Substitutions in a nanobody against a Shewanella ArsR family transcriptional regulator

The target is an ArsR family transcriptional regulator from Shewanella: MKATTAQIQTQAQAQTHTQSQQRLNNRAALLKALAHPTRLWLVEQLEHQERCVCELTDGVDADISTVSKHLALLRQAGIVASRRVGKQIYYRLETPCLLGMLSCIETALAQSPGCCAKSLAAKTDKAKAIQSVR

The starting nanobody, numbered sequentially and not by an antibody scheme, is: DVQLVESGGGVVQPGGSLRLSCVASGYVDATYIFGWYRQAPGKEREKVAHIEDEEFIYYADSAKGRFTISRDESKNTVYLQMNSLRPEDTAAYYCRAFNLGRQVDYWGQGTLVTVSS

Every structure here, and every gain, loss or lack of change, is computed rather than measured.

What happens when the binder takes A30R and T31S in CDR1, with G101R in CDR3? T31 rests against target P37, A30 grazes that proline, and G101 grazes target W41 and V60.

Prediction: The variant is neutral, and the starting design remains the reference, the best so far. R30 and S31 only brush target P37, and R101 brushes target W41, suggesting that these positions lie at a tolerant rim.

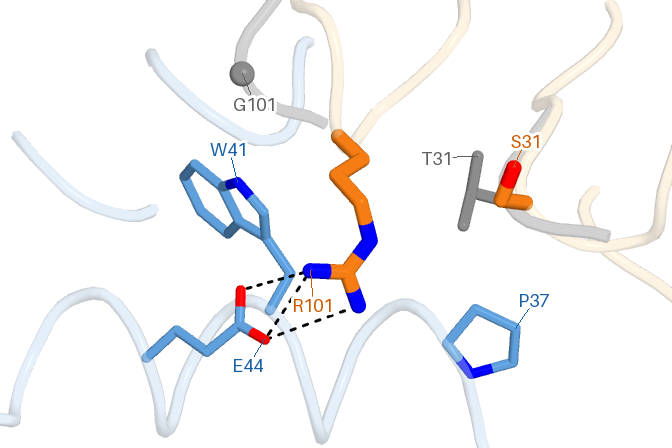
G101R and T31S near target P37, W41 and E44, with old side chains overlaid in gray, new ones in orange and target residues in blue. Only one of the repeated predictions is pictured each time, with dashes for its possible hydrogen bonds; some don't hold up in repeat predictions, and the text doesn't count them.

What does E52D do in CDR2? Binder E52 lies against target H36 and hydrogen bonds to target T38 and H70.

Prediction: The variant binds worse and cannot be placed reliably. Aspartate keeps the charge but is one methylene shorter, so reach probably matters for these hydrogen bonds.

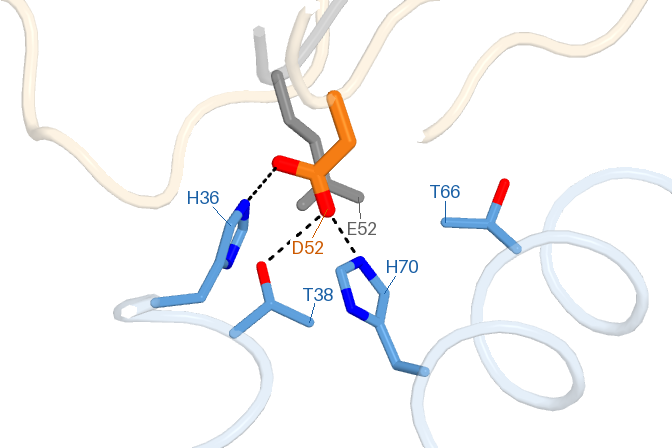
E52D with target H36, T38, T66 and H70.

How about E55Y, Y58Q and R102I together? Binder Y58 leans on target D63, while E55 and R102 have no consistent partner.

Prediction: The effect is negative, and the binding geometry becomes uncertain. Losing the ring at 58 may be responsible, although the other substitutions could contribute.

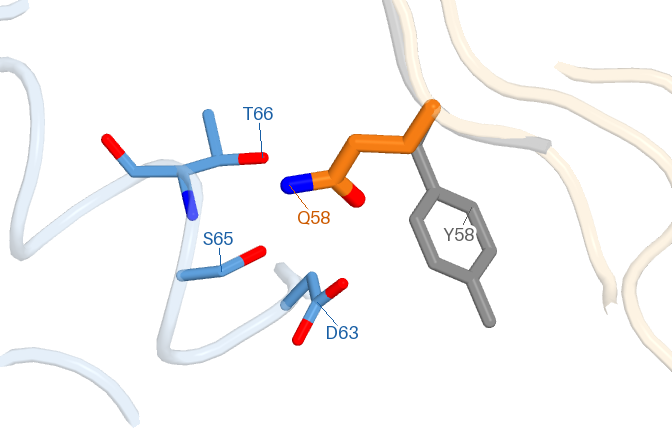
Y58Q overlaid on the reference pose, near target D63, S65 and T66.

What follows from D53H, given that binder D53 hydrogen bonds to target H36?

Prediction: The substitution is deleterious, leaving no dependable pose. A compact carboxylate probably partners the target histidine better than a second, bulkier imidazole does.

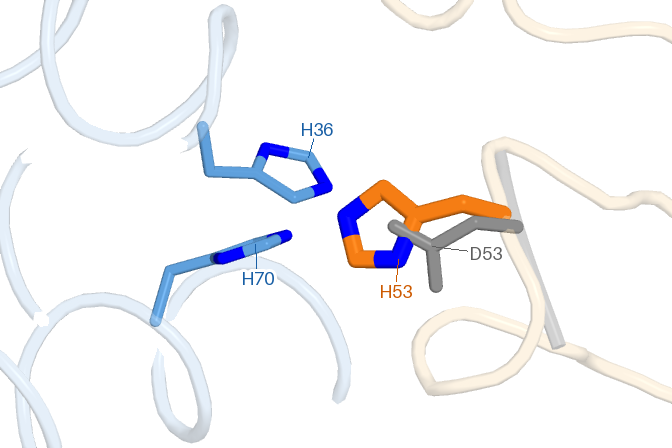
D53H overlaid on the reference pose, near target H36 and H70.

Where do F56R, Y58W and L100R lead? Binder F56 contacts target H36, K69 and H70, Y58 meets target D63, and L100 nestles against target T38, W41 and V60.

Prediction: This variant binds far worse, with no clear placement. Putting charged arginines at two hydrophobic contacts is a likely cause, but no substitution is tested alone.

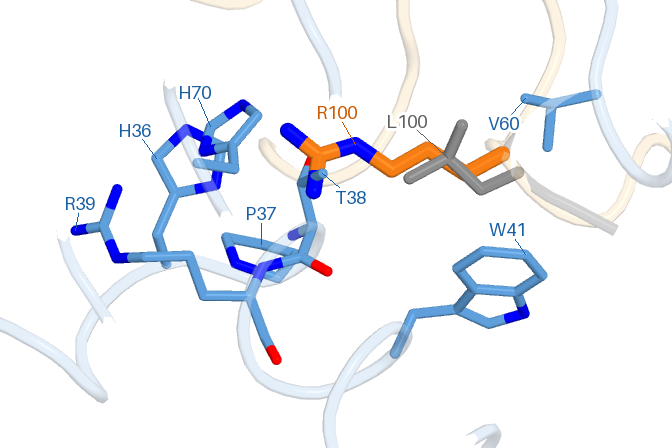
L100R overlaid on the reference pose, near target T38, R39, W41 and V60.

What about Y32F, which removes a hydroxyl from a CDR1 residue with no lasting target contact?

Prediction: It is beneficial, and this variant becomes the reference. F32 also stays off the target, but neighboring binder I33 now meets target V60. The effect may be indirect, through the way the loop settles.

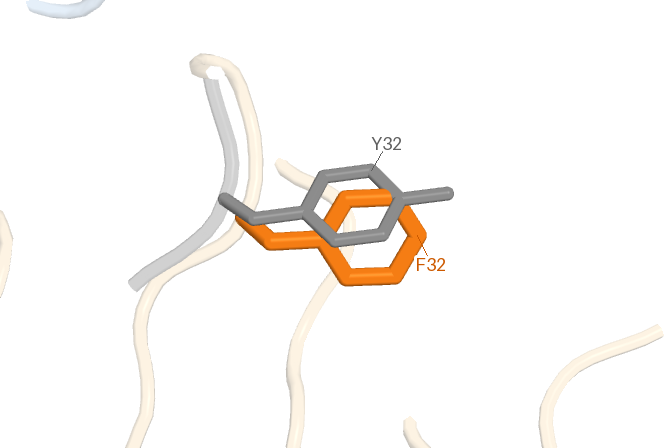
Y32F, with no target residue close enough to draw.

With F32 in place, how do Y58D, L100S and Q103M fare? Binder Y58 touches target D63, L100 sits against target T38, W41 and V60, and Q103 hydrogen bonds to the backbone of target G59.

Prediction: The effect is strongly negative, and no reliable complex emerges. Plausibly, D58 repels target D63, serine leaves the hydrophobic patch uncovered, and methionine cannot replace the hydrogen bond. Their shares cannot be separated.

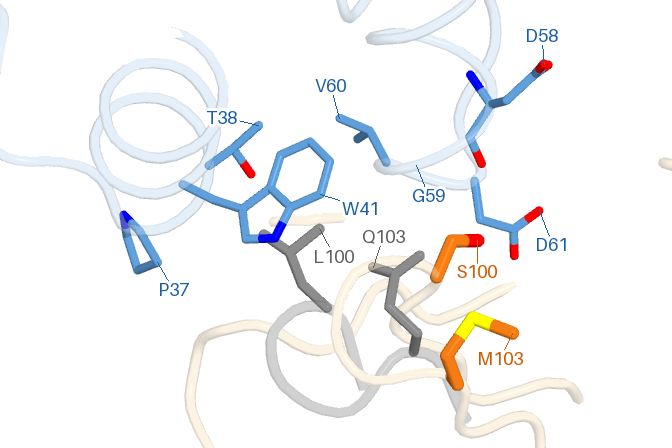
L100S and Q103M overlaid on the reference pose, near target T38, W41, G59 and V60.

What if hydrophobic residues replace one another, as in F56I, F98L and L100I? Binder F56 contacts target H36, T66, K69 and H70, F98 covers target V60 and D61, and L100 occupies the patch around target W41.

Prediction: The combination is highly deleterious, and its pose is unresolved. Hydrophobicity alone seems insufficient, with ring area or branching probably mattering at one or more of these sites.

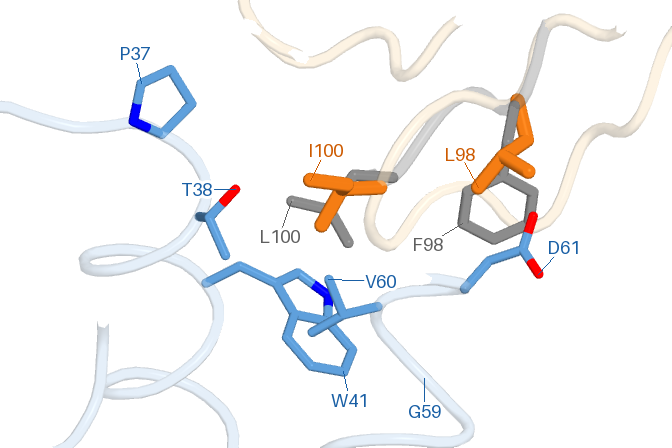
L100I and F98L overlaid on the reference pose, near target W41, V60 and D61.

How does the binder respond to the larger side chains of T31I, D53E and L100F? T31 now skims target P37, D53 bonds to target H36, and L100 meets target T38, W41 and V60.

Prediction: It binds much worse and finds no convincing position. The longer acid may overshoot its histidine, or phenylalanine may crowd a space suited to leucine.

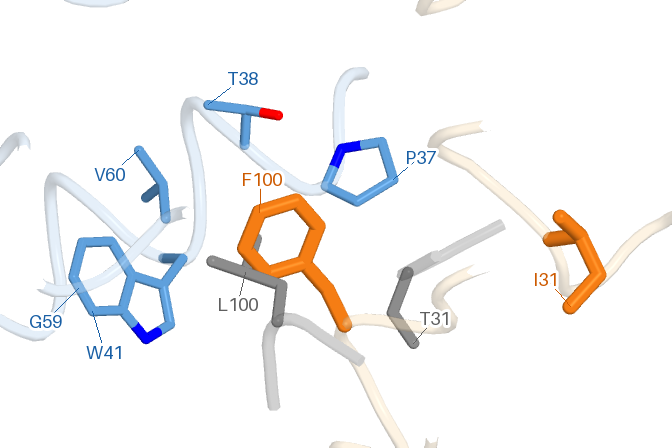
L100F and T31I with target P37, T38, W41 and V60.

What comes of V28I, A30R and Y58W? Binder V28 has no regular target contact, A30 grazes target P37, and Y58 lies against target D63.

Prediction: The effect is positive, and all three join the reference. I28 stays clear of the target, R30 grazes P37, and W58 keeps the contact with D63, while binder framework residue K47 gains a salt bridge to target D61. The broader ring may help, though nothing isolates it. Its acceptance here suggests that the arginines drove the earlier loss with F56R, Y58W and L100R.

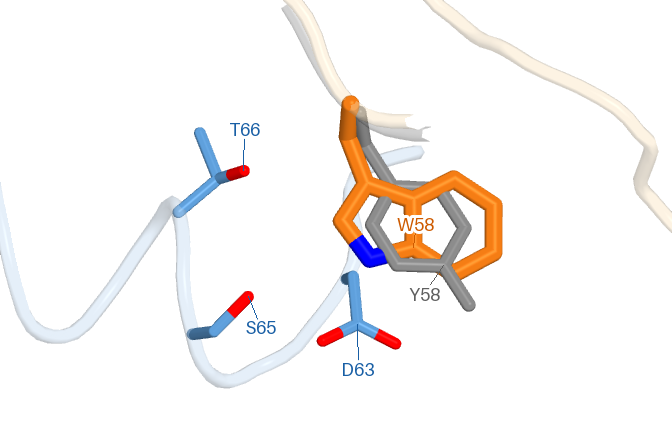
Y58W with target D63, S65 and T66.

How does E52D behave in this new reference? Binder E52 touches target H36 and H70 and still hydrogen bonds to target T38 and H70.

Prediction: Here it is strongly deleterious, again without a trustworthy pose. Two losses in different backgrounds support the idea that glutamate's length is needed.

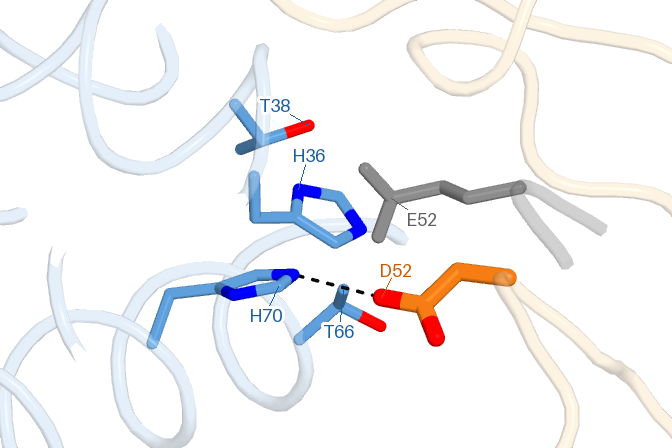
E52D among target H36, T38, T66 and H70.

And D53S, which puts a small hydroxyl where the binder's carboxylate bonds to target H36?

Prediction: The variant binds far worse. S53 has no stable partner and the pose shifts. Binder T31 settles against target H36 and P37, and E52 gains a hydrogen bond to H36, but binder K47 loses target D61 and binder H50 loses target D63 and T66. D53 therefore appears to help set the whole binder's orientation.

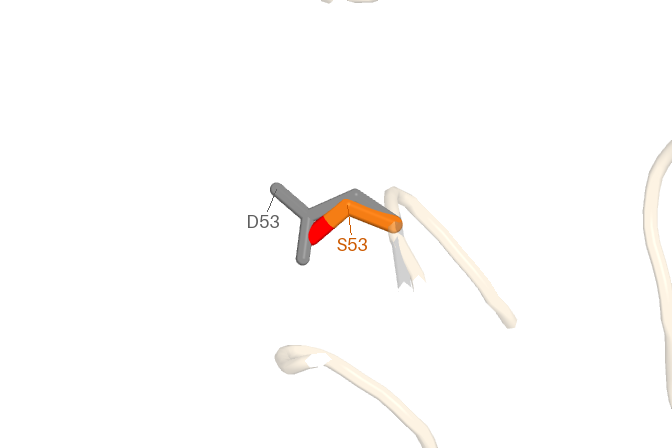
D53S with the old binder overlaid on the new pose and no target residue close enough to draw.

What should we expect from E52Q, F56Y and R96H? Binder E52 bonds to target T38 and H70, F56 lies against target H36, T66, K69 and H70, and R96 forms a salt bridge with target D61.

Prediction: There is a large negative effect, and the placement is uncertain. Histidine is shorter than arginine and mostly uncharged, so it probably forfeits the salt bridge. Neutralizing position 52 or adding a hydroxyl at 56 could also be costly.

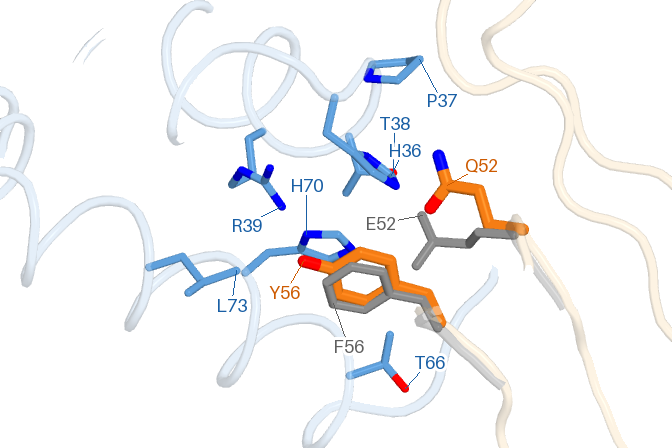
F56Y and E52Q overlaid on the reference pose, near target H36, T38, T66 and H70.

What if F56Y comes instead with T31V and H50L? Binder F56 has those same partners, T31 brushes target P37, and H50 touches target A62 and T66 while hydrogen bonding to the backbone of target D63.

Prediction: This set is also highly deleterious, with no settled pose. Leucine's side chain cannot make the hydrogen bond, which may explain the loss. F56Y remains a suspect, but an unproven one.

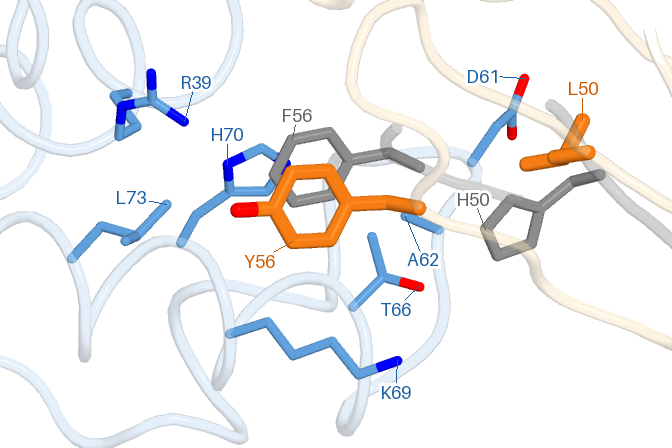
F56Y and H50L with target A62, T66, K69 and H70.

What does Q103R do, where the binder's glutamine hydrogen bonds to the backbone of target G59?

Prediction: The variant binds worse. R103 makes no persistent contact, and binder H50 loses its hold on target A62 and the D63 backbone. The neutral amide seems to fit here better than a long, charged side chain.

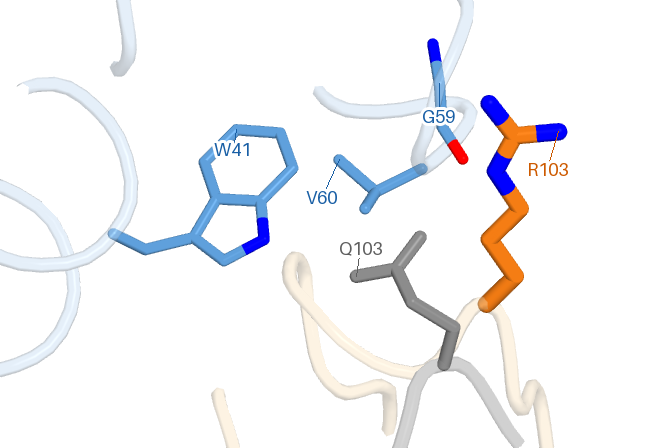
Q103R with target W41, G59 and V60.

How do R30Y, E52D and Q103W act together? Binder R30 skims target P37, E52 bonds to target T38 and H70, and Q103 bonds to target G59.

Prediction: The effect is strongly negative, and the complex is poorly defined. E52D alone already causes a large loss, so we learn little about its companions.

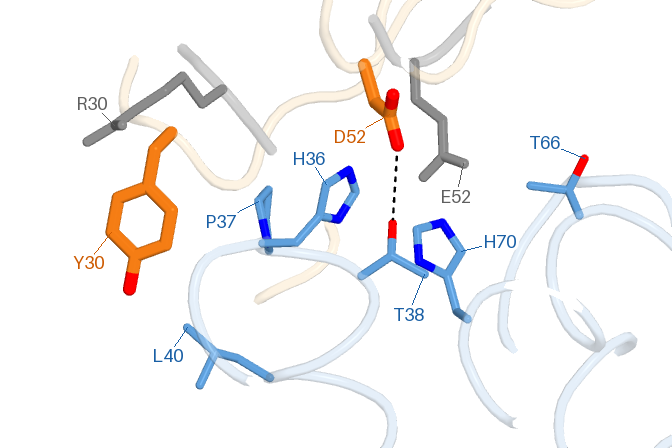
E52D and R30Y with target H36, P37, T38 and H70.

What about D105A, which removes a charge from a CDR3 residue with no consistent target partner?

Prediction: The variant binds better and becomes the reference. A105 also stays off the target, and the salt bridge from binder K47 to target D61 disappears, so the contacts do not explain the gain. A change in loop conformation, or less repulsion from target D61 and D63, is possible.

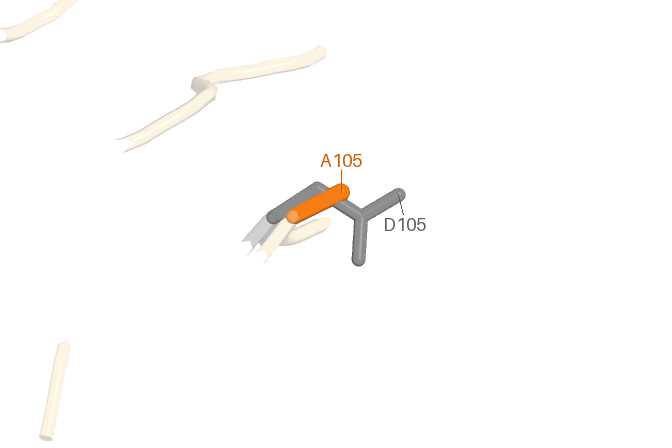
D105A, with no target residue close enough to draw.

The best design overall carries V28I, A30R, Y32F, Y58W and D105A. It has a confidently modelled interface and is predicted to bind far better than the start. Its sequence is: DVQLVESGGGVVQPGGSLRLSCVASGYIDRTFIFGWYRQAPGKEREKVAHIEDEEFIWYADSAKGRFTISRDESKNTVYLQMNSLRPEDTAAYYCRAFNLGRQVAYWGQGTLVTVSS

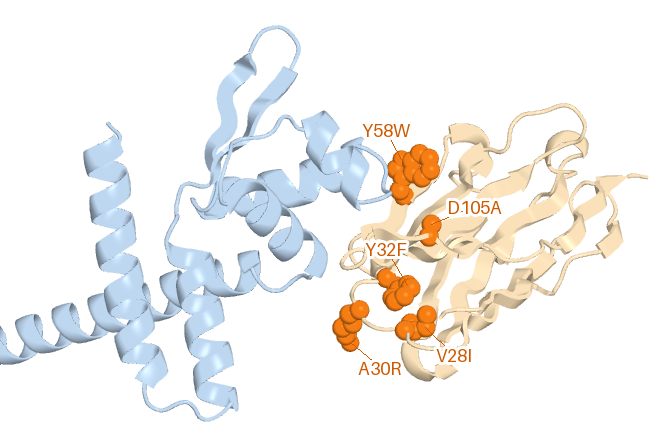
The final complex, with the target pale blue, the binder pale orange and the side chains that differ from the start as orange spheres.

What, then, does this target want? Around its H36, T38 and H70, the predictions favor glutamate at binder position 52 and aspartate at 53, and at its G59 backbone they favor binder Q103. Single substitutions support each of these choices.

The other contacts are tested only in combinations, if at all. The predictions favor keeping binder F56 against target H36, T66 and H70, binder L100 against target T38, W41 and V60, and the hydrophobic binder residues I33 and F98 against V60. Along the target's acidic loop, they favor binder R96 paired with D61, binder H50 bonded to the D63 backbone, and an aromatic ring at binder position 58, where the final tryptophan also hydrogen bonds to D63.

The predictions argue against shortening binder E52, replacing D53, putting arginine at 103, or reshaping or charging the hydrophobic contacts. The predicted gains come from variants that preserve this core and mostly alter residues beside it.